The target is an archaeal DUF1858 domain-containing protein.

Target sequence: MAKKQAKEQKTEKKQKRKGITKDMLIGEVVSNYPEAVEVLFKHGIHCIGCPMTAYESLEVGCKVHGMKDEDIDKMVKEMNEAEAKK

Starting antibody Fv, with heavy (HC) and light (LC) chains each numbered sequentially: VH: EVQLVESGGGLVQPGGSLRLSCAASGFTIDLYNMHWVRQAPGKGLEWVASIIPRYGVTYYADSVKGRFTISADTSKNTAYLQMNSLRAEDTAVYYCARNDFRDFDNFGFDYWGQGTLVTVSS VL: DIQMTQSPSSLSASVGDRVTITCRASQSILNLLAWYQQKPGKAPKLLIYSASSLQSGVPSRFSGSRSGTDFTLTISSLQPEDFATYYCQQAYGSEDSMYTFGQGTKVEIK

In silico complex, binder last:
């Protein structure tokens, strides 16, 4: 399920122009938004080089780490701010 | 064109240390995952370690954890494998390989070096 | 740990034969499997990634397929230059078991 969504999002270039969203895959973030990766580490997502993790959305991965929707939204905002400054 | 050149192999006694280098050209290693894969004489391939040079994130096979350290120097475009407490079963040809971490659909190792032989013998 | 079991360990075939090599995963690995060719004295060469995607520059006689945890590499018409050992590799694992190779299949051409 998530892997098919990853393939579809990878071909939809509007994701890069809209900035980072919580339905974006972790693999897409690691690949396209290097400044935001530091924010992922800060919030406990450490297995960014593991191929399996690349197919989880930010939302799913964060919920597995116990984050609530409000915390995820704040993290995504912080990720976008990190990319904008660089 | 992409090239990976391993160096630093040789003969070493059990318990000794050796440092391998993988010099990359034709690409910058900070945009890639870098891997060490070994092949004992007459045997199959065994993954050893991986690094994402941009982030310094490292992963190790159980067989080498605590003895080997993978590292990278992006200013030299080179990855390294520090091998300590070497054992006879570490005898192998050591290959350096890469994959583009930005292409998360393709985790295949698309380029490999020629390998460097490490012999651990009394 | 994820084990990758290749069969057969070796085979002999004639030029023009259809050759199939199977790799079975000990658990689901989705499509996170690659195939490599290795000729004597040389480094492995990537043939297939993501179970069925052909790597750039690889002849179209090579193909890969998946059925559950069984993966197949097919050479539709064996050529003399296809004498080699073939390895599958899983990429589903995490951290200390991130990658595992099958034990290899040696293909001999008469």
């Amino acid at each position: 399920m998530a892997k098919k969504q990853a393939k579809e999002q990878k071909t939809e270039k509007k994701q890069k122009r809209k900035g980072i969203t919580k339905d974006m895959l972790i693999g897409e973030v690691v690949s396209n938004y290097p400044e935001a990766v530091e924010v992922l580490f800060k919030h406990g997502i450490h297995c960014i080089g593991c191929p399996m993790t690349a197919y989880e959305s930010l939302e799913v991965g964060c919920k597995v780490h116990g984050m609530k929707d409000e915390d995820i939204d704040k993290m995504v905002k912080e990720m976008n701010e990190a990319e904008a400054k660089k | 064109e992409v090239q990976l050149v391993e160096s630093g192999g040789g003969l070493v006694q059990p318990g000794g240390s050796l440092r391998l280098s993988c010099a990359a050209s034709g690409f910058t290693i900070d945009l890639y995952n870098m891997h060490w894969v070994r092949q004992a004489p007459g045997k199959g391939l065994e993954w050893v370690a991986s690094i994402i040079p941009r982030y310094g994130v490292t992963y190790y096979a159980d067989s080498v954890k605590g003895r080997f350290t993978i590292s990278a120097d992006t200013s030299k475009n080179t990855a390294y494998l520090q091998m300590n407490s070497l054992r006879a079963e570490d005898t192998a040809v050591y290959y350096c390989a890469r994959n583009d971490f930005r292409d998360f659909d393709n985790f295949g190792f698309d380029y490999w070096g020629q390998g460097t032989l490490v012999t651990v013998s009394s | 740990d994820i084990q990758m079991t290749q069969s057969p360990s070796s085979l002999s075939a004639s030029v023009g034969d259809r050759v199939t090599i199977t790799c079975r995963a000990s658990q689901s690995i989705l499509n996170l499997l690659a195939w490599y060719q290795q000729k004597p004295g040389k480094a492995p060469k990537l043939l297939i990634y993501s179970a069925s995607s052909l790597q750039s520059g690889v002849p179209s006689r090579f193909s890969g397929s998946r059925s559950g945890t069984d993966f197949t590499l097919t050479i539709s018409s064996l050529q003399p230059e296809d004498f080699a050992t073939y390895y599958c590799q899983q990429a589903y694992g995490s951290e200390d078991s991130m990658y595992t190779f099958g034990q290899g299949t040696k293909v001999e051409i008469k």

All structures and outcomes described here are predictions rather than measurements, and real binding may differ.

## Trial 1: HC D30V

HC D30V replaces a CDR-H1 aspartate that has no consistent contact with the target. The variant and the parent sequence are predicted to bind about equally. Valine also finds no partner, which probably explains the tolerance, although LC E95 now meets target C47. The substitution is not kept.

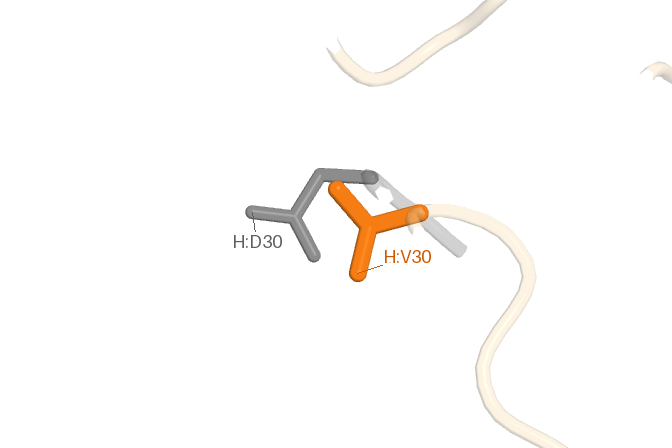
HC D30V is shown with the old side chain gray and the new one orange; target residues, blue in close-ups, are too distant to appear. These views use one predicted model apiece and draw its polar contacts as dashes; the text follows the consensus of the predictions, so the two can differ.

## Trial 2: HC R102L, D103S and F107Y

In CDR-H3, R102 lies against target S31 and hydrogen-bonds to it through the backbone, D103 grazes the same serine, and F107 rests on target P51. With all three replaced, predicted binding is far weaker than that of the parent sequence, which is retained. No reliable pose emerges, and the loss cannot be assigned to any one substitution.

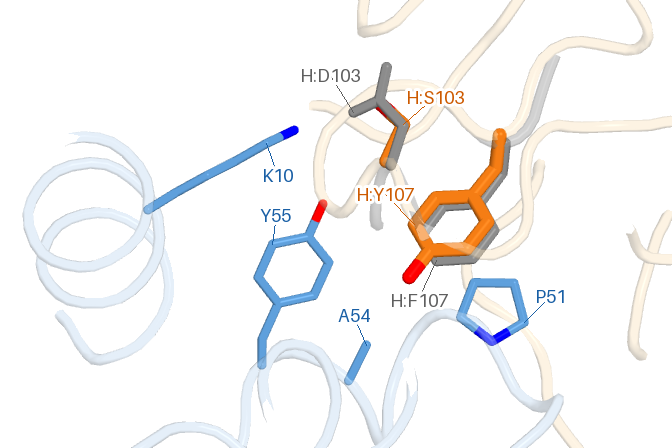
HC F107Y and D103S are overlaid on the parent pose near target K10, P51, A54 and Y55.

## Trial 3: HC D105I with LC L32Q and Y92V

HC D105 in CDR-H3 brushes target K7 and Y55. LC L32 in CDR-L1 contacts target M52 and Y55, and LC Y92 in CDR-L3 shares that methionine. Replacing them is likely a wash, and the parent sequence stays. In a shifted pose, HC I105 has no regular partner, LC Q32 meets target P51, and LC V92 retains target M52. HC Y59 releases target G49 and C50, but new CDR-H3 packing on target V30 and G49 may compensate.

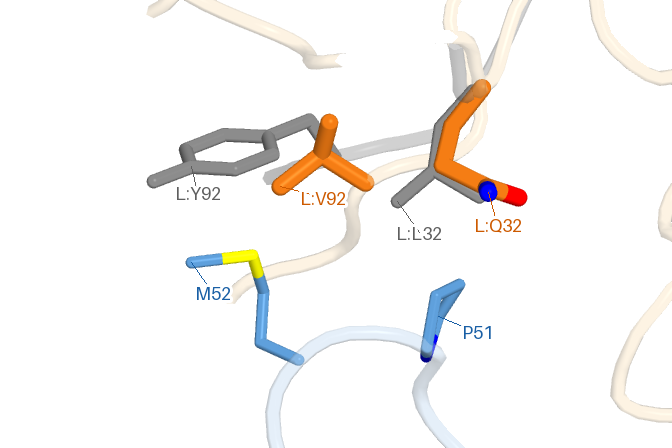
LC L32Q and Y92V appear beside target P51 and M52, with the parent overlaid on the new pose.

## Trial 4: HC F104L with LC L32Y and Y99L

HC F104 in CDR-H3 covers target G27, E28 and A54 and makes a backbone hydrogen bond to target Y55. LC L32 touches target M52 and Y55, and LC Y99 in CDR-L3 sits on target P51. The variant is expected to bind more weakly than the parent sequence and is dropped. Its pose is too uncertain for contacts to explain why.

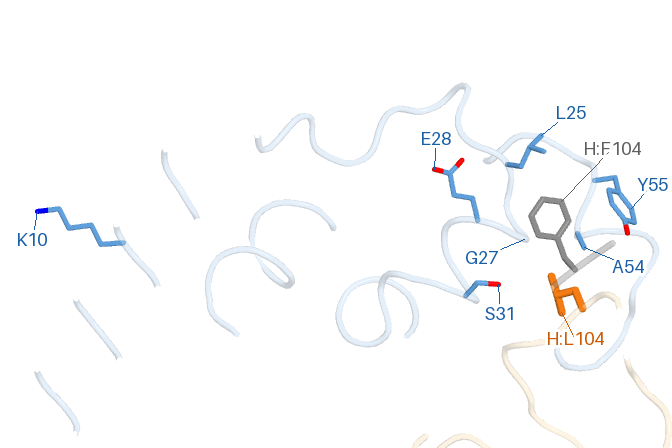
HC F104L is shown among target residues including G27, E28, A54 and Y55.

## Trial 5: HC D105E

HC D105E lengthens the acidic side chain that skims target K7 and Y55. Predicted binding is stronger than that of the parent sequence, and the substitution is carried forward. Glutamate itself only grazes target Y55. Elsewhere, HC I52, Y59 and F101 gain packing on target F41, H46 and V37, respectively, while HC Y59 leaves target C50 and LC L32 leaves target Y55. The benefit therefore appears indirect.

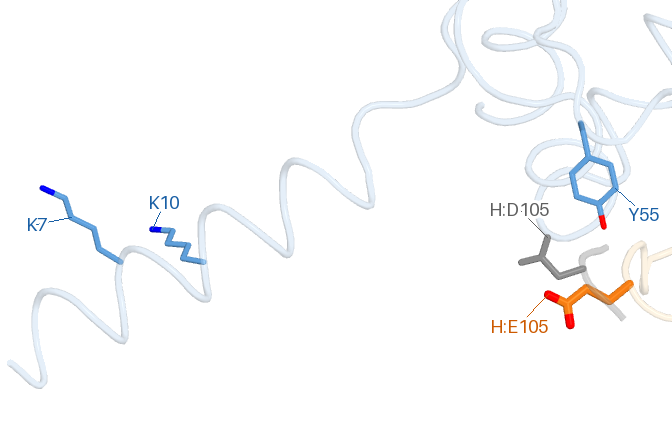
HC D105E is shown with target K7, K10 and Y55.

## Trial 6: HC E105W with LC Y92G and S94T

HC E105 lightly touches target Y55, while in CDR-L3, LC Y92 leans on target M52 and LC S94 brushes target C50. The combination is likely an improvement and becomes the parent sequence. Each new residue only skims its predecessor's partner, but LC L30 now packs against target M52 and LC L32 against target P51. Removing the tyrosine may let these leucines settle onto the nonpolar patch, although no substitution is tested alone.

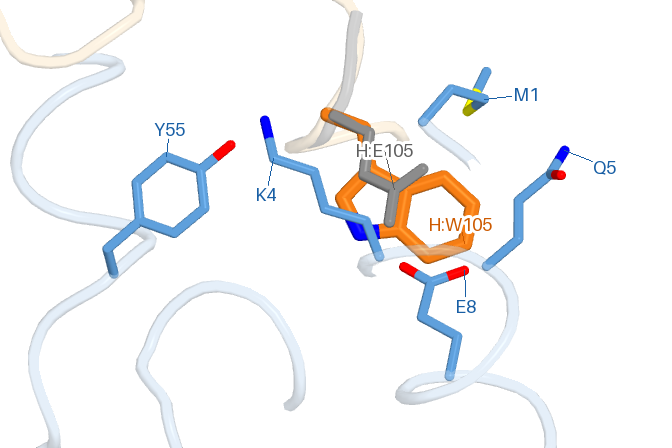
HC E105W appears near target M1, K4, Q5, E8 and Y55, with the parent overlaid on the new pose.

## Trial 7: HC I52V with LC L30A and Y49F

HC I52 in CDR-H2 contacts target F41, LC L30 in CDR-L1 contacts target M52, and framework residue LC Y49 has no stable target partner. Against the parent sequence, the variant is predicted to bind less tightly and is set aside. HC V52 and LC A30 scarcely reach target G49 and M52, respectively, and LC F49 remains unengaged. The pose shifts, HC R54 loses its salt bridge to target E35, and HC Y55 moves its hydrogen bond from the backbone of target P34 to that of V30. The shorter aliphatic side chains plausibly loosen the fit.

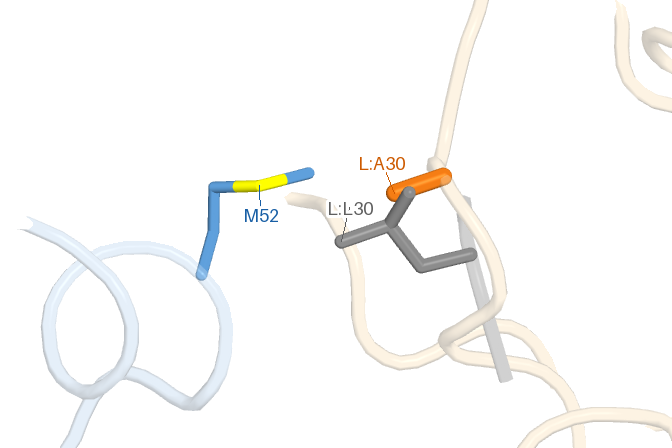
LC L30A is shown beside target M52.

## Trial 8: HC Y55N

HC Y55 in CDR-H2 lies across target V37, E38 and F41 and hydrogen-bonds to the backbone of target P34. With asparagine here, computed binding is far weaker than that of the parent sequence, so tyrosine stays. The variant cannot be placed with confidence. Asparagine is probably too short and polar to cover this helical surface while also reaching the backbone.

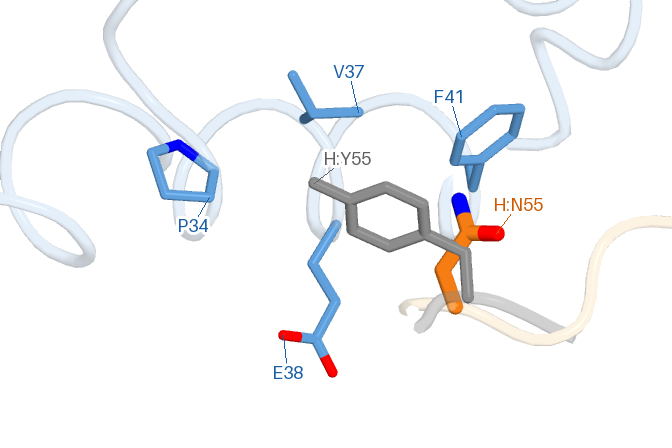
HC Y55N is overlaid on the parent pose beside target P34, V37, E38 and F41.

## Trial 9: HC W105Q with LC L32D and Y99K

HC W105 grazes target Y55, LC L32 nestles against target P51, M52 and Y55, and LC Y99 skims target P51. These polar substitutions are likely a setback and are not adopted. In the altered pose, LC D32 keeps only target P51, while HC Q105 and LC K99 lack lasting contacts. HC Y59 also loses its hydrogen bond to target G49. Charges may be poorly accommodated beside the nonpolar patch, though the individual effects are unresolved.

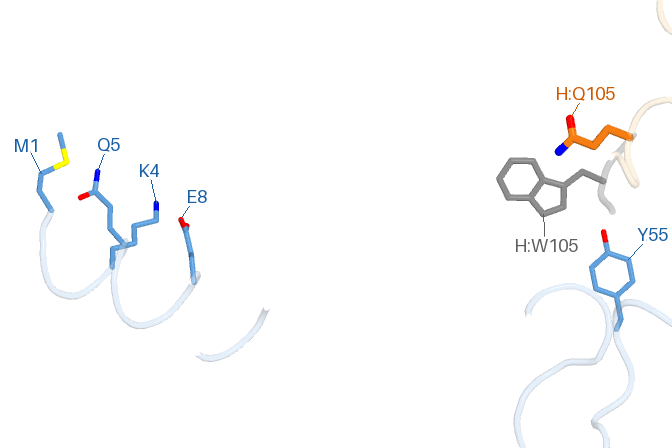
HC W105Q is shown with target M1, K4, Q5, E8 and Y55.

## Trial 10: HC N33G

HC N33G removes a CDR-H1 side chain with no persistent target contact. Compared with the parent sequence, the variant is modelled as the weaker binder and is discarded. Glycine makes no contact either, yet HC I52, V57 and F101 lose packing on target F41, H46 and V37, respectively, as CDR-H2 gains target C47, I48 and C50. The asparagine may help organize the neighbouring loops.

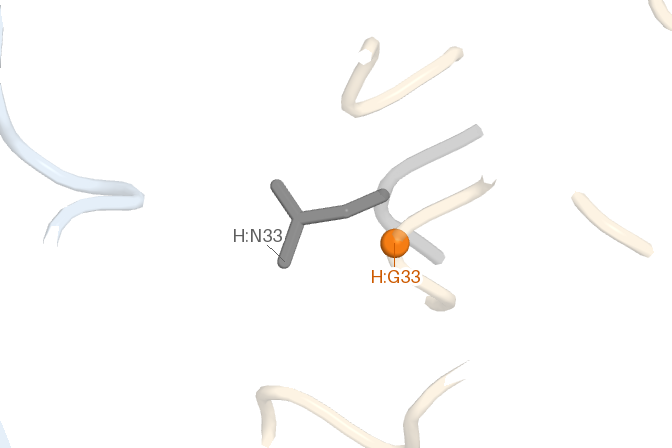
HC N33G is shown with no target residue near enough to draw.

## Trial 11: HC I52V

HC I52V, now alone, trims a methyl group from the residue resting on target F41. Expected binding is weaker than that of the parent sequence, and isoleucine is kept. Valine only brushes target G49. As in trial 7, the salt bridge from HC R54 to target E35 disappears and the hydrogen bond from HC Y55 switches to target V30. This substitution thus suffices for those changes, suggesting that isoleucine holds CDR-H2 in register.

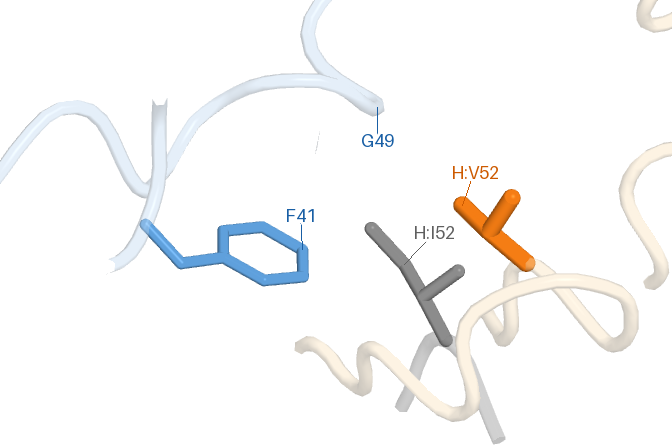
HC I52V is shown with target F41 and G49.

## Trial 12: HC R54G and W105E with LC G92Y

HC R54 in CDR-H2 pairs with target E35, while HC W105 and LC G92 lightly touch target Y55 and M52, respectively. Replacing them is likely a large setback, and the parent sequence stands. HC G54 loses the salt bridge, HC E105 grazes target Y55, and LC Y92 packs against target M52. The pose moves, pulling HC I52 and Y55 off target F41. Both the lost charge pair and the partial reversal of trial 6 may contribute.

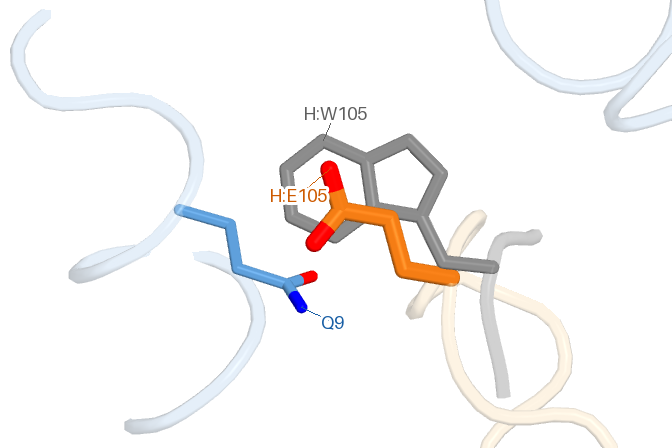
HC W105E appears near target Q9, with the parent overlaid on the new pose.

## Trial 13: LC Y49M

LC Y49M replaces a framework tyrosine that does not regularly touch the target. The variant is predicted to bind more weakly than the parent sequence and is not retained. Methionine is likewise unengaged, but CDR-H2 loses contacts with target E35, F41 and H46, while HC Y59 and LC T94 gain target C47. Local contacts do not explain this distant effect.

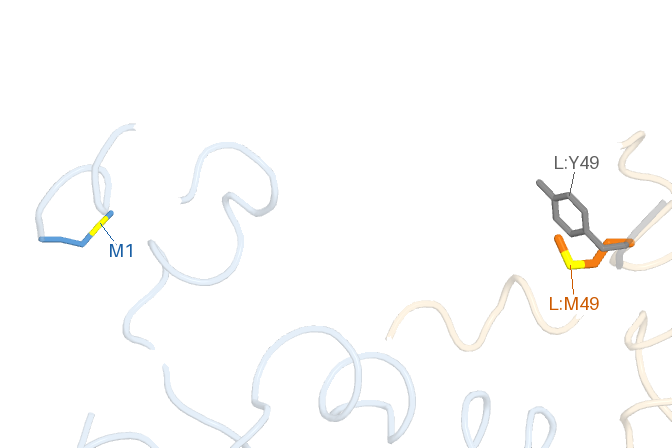
LC Y49M is shown with target M1.

## Trial 14: HC F104P

HC F104 now rests on target G27 and A54. With proline in its place, predicted binding is stronger than that of the parent sequence, and the substitution is kept. Proline preserves both contacts and adds target V30, although HC F101 loses target F41. Its compact ring may fit this surface closely while restricting CDR-H3 to a favorable shape.

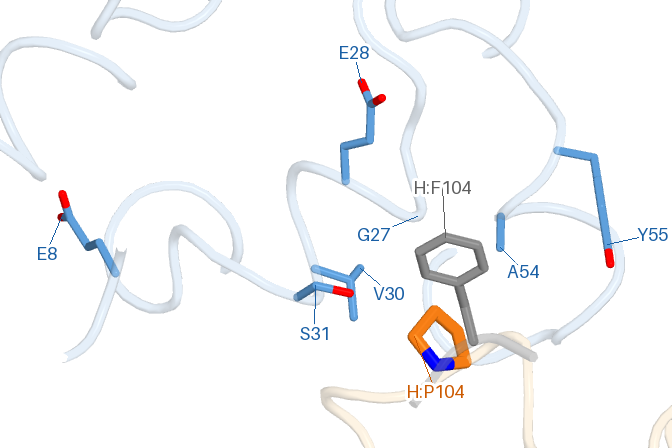
HC F104P is shown among target residues including G27, V30 and A54.

## Trial 15: HC W105D with LC G92Y and M98W

HC W105 now lies against target G27, A54 and Y55. In CDR-L3, LC G92 skims target M52 and LC M98 covers target C50 and P51. The combination is likely a major setback and is rejected. No dependable pose results, so the cause is uncertain. Aspartate may forfeit the tryptophan's packing, and the added aromatic rings may crowd CDR-L3.

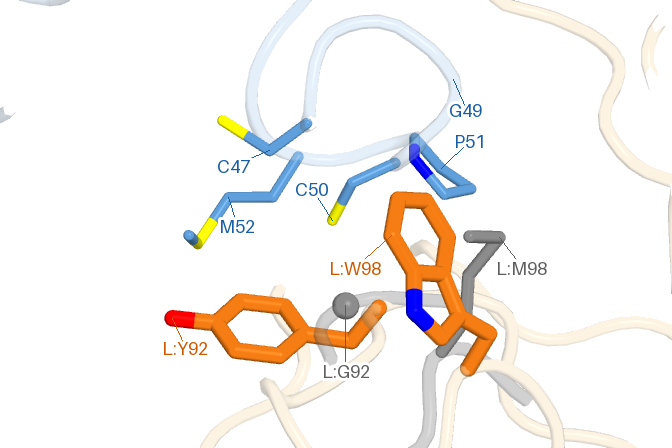
LC M98W and G92Y are shown with target C47, G49, C50, P51 and M52.

## The resulting design and its interface

The best design comes from trial 14 and is predicted to bind far more strongly than the starting antibody. Relative to the start, it carries HC F104P and D105W with LC Y92G and S94T.

Final sequence: VH: EVQLVESGGGLVQPGGSLRLSCAASGFTIDLYNMHWVRQAPGKGLEWVASIIPRYGVTYYADSVKGRFTISADTSKNTAYLQMNSLRAEDTAVYYCARNDFRDPWNFGFDYWGQGTLVTVSS VL: DIQMTQSPSSLSASVGDRVTITCRASQSILNLLAWYQQKPGKAPKLLIYSASSLQSGVPSRFSGSRSGTDFTLTISSLQPEDFATYYCQQAGGTEDSMYTFGQGTKVEIK

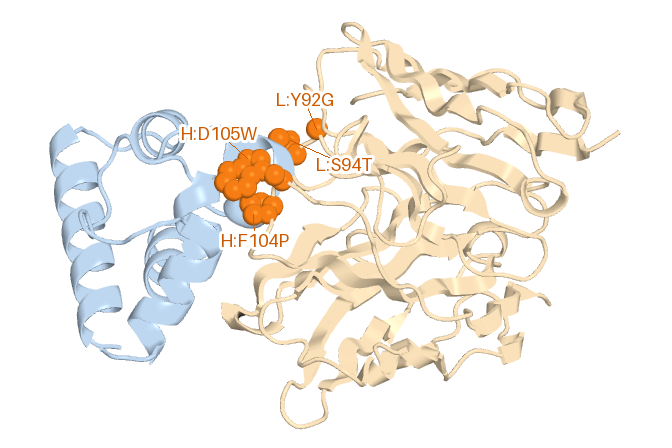
The final complex is shown with the target pale blue, the binder pale orange and the substituted side chains as orange spheres.

Against the target helix spanning P34 to F41, the predictions favor isoleucine over valine at HC 52, a positive charge at HC 54 facing target E35, and a tyrosine at HC 55 that both packs and hydrogen-bonds. HC V57, T58 and Y59 and LC E95 extend the interface to target H46. In CDR-H3, the favored arrangement places proline at HC 104 and tryptophan at HC 105 over target G27 and A54, flanked by HC F101 and F107. Around target C50, P51 and M52, it uses largely nonpolar side chains at LC 30, 32, 91, 98 and 99, with glycine at LC 92.

The predictions argue against shortening HC I52 or Y55, and against HC N33G and LC Y49M, even though those two positions make no consistent target contact. Less certainly, because the evidence comes from combined substitutions, they disfavor removing HC R54, placing charges beside target P51 and adding bulk to CDR-L3.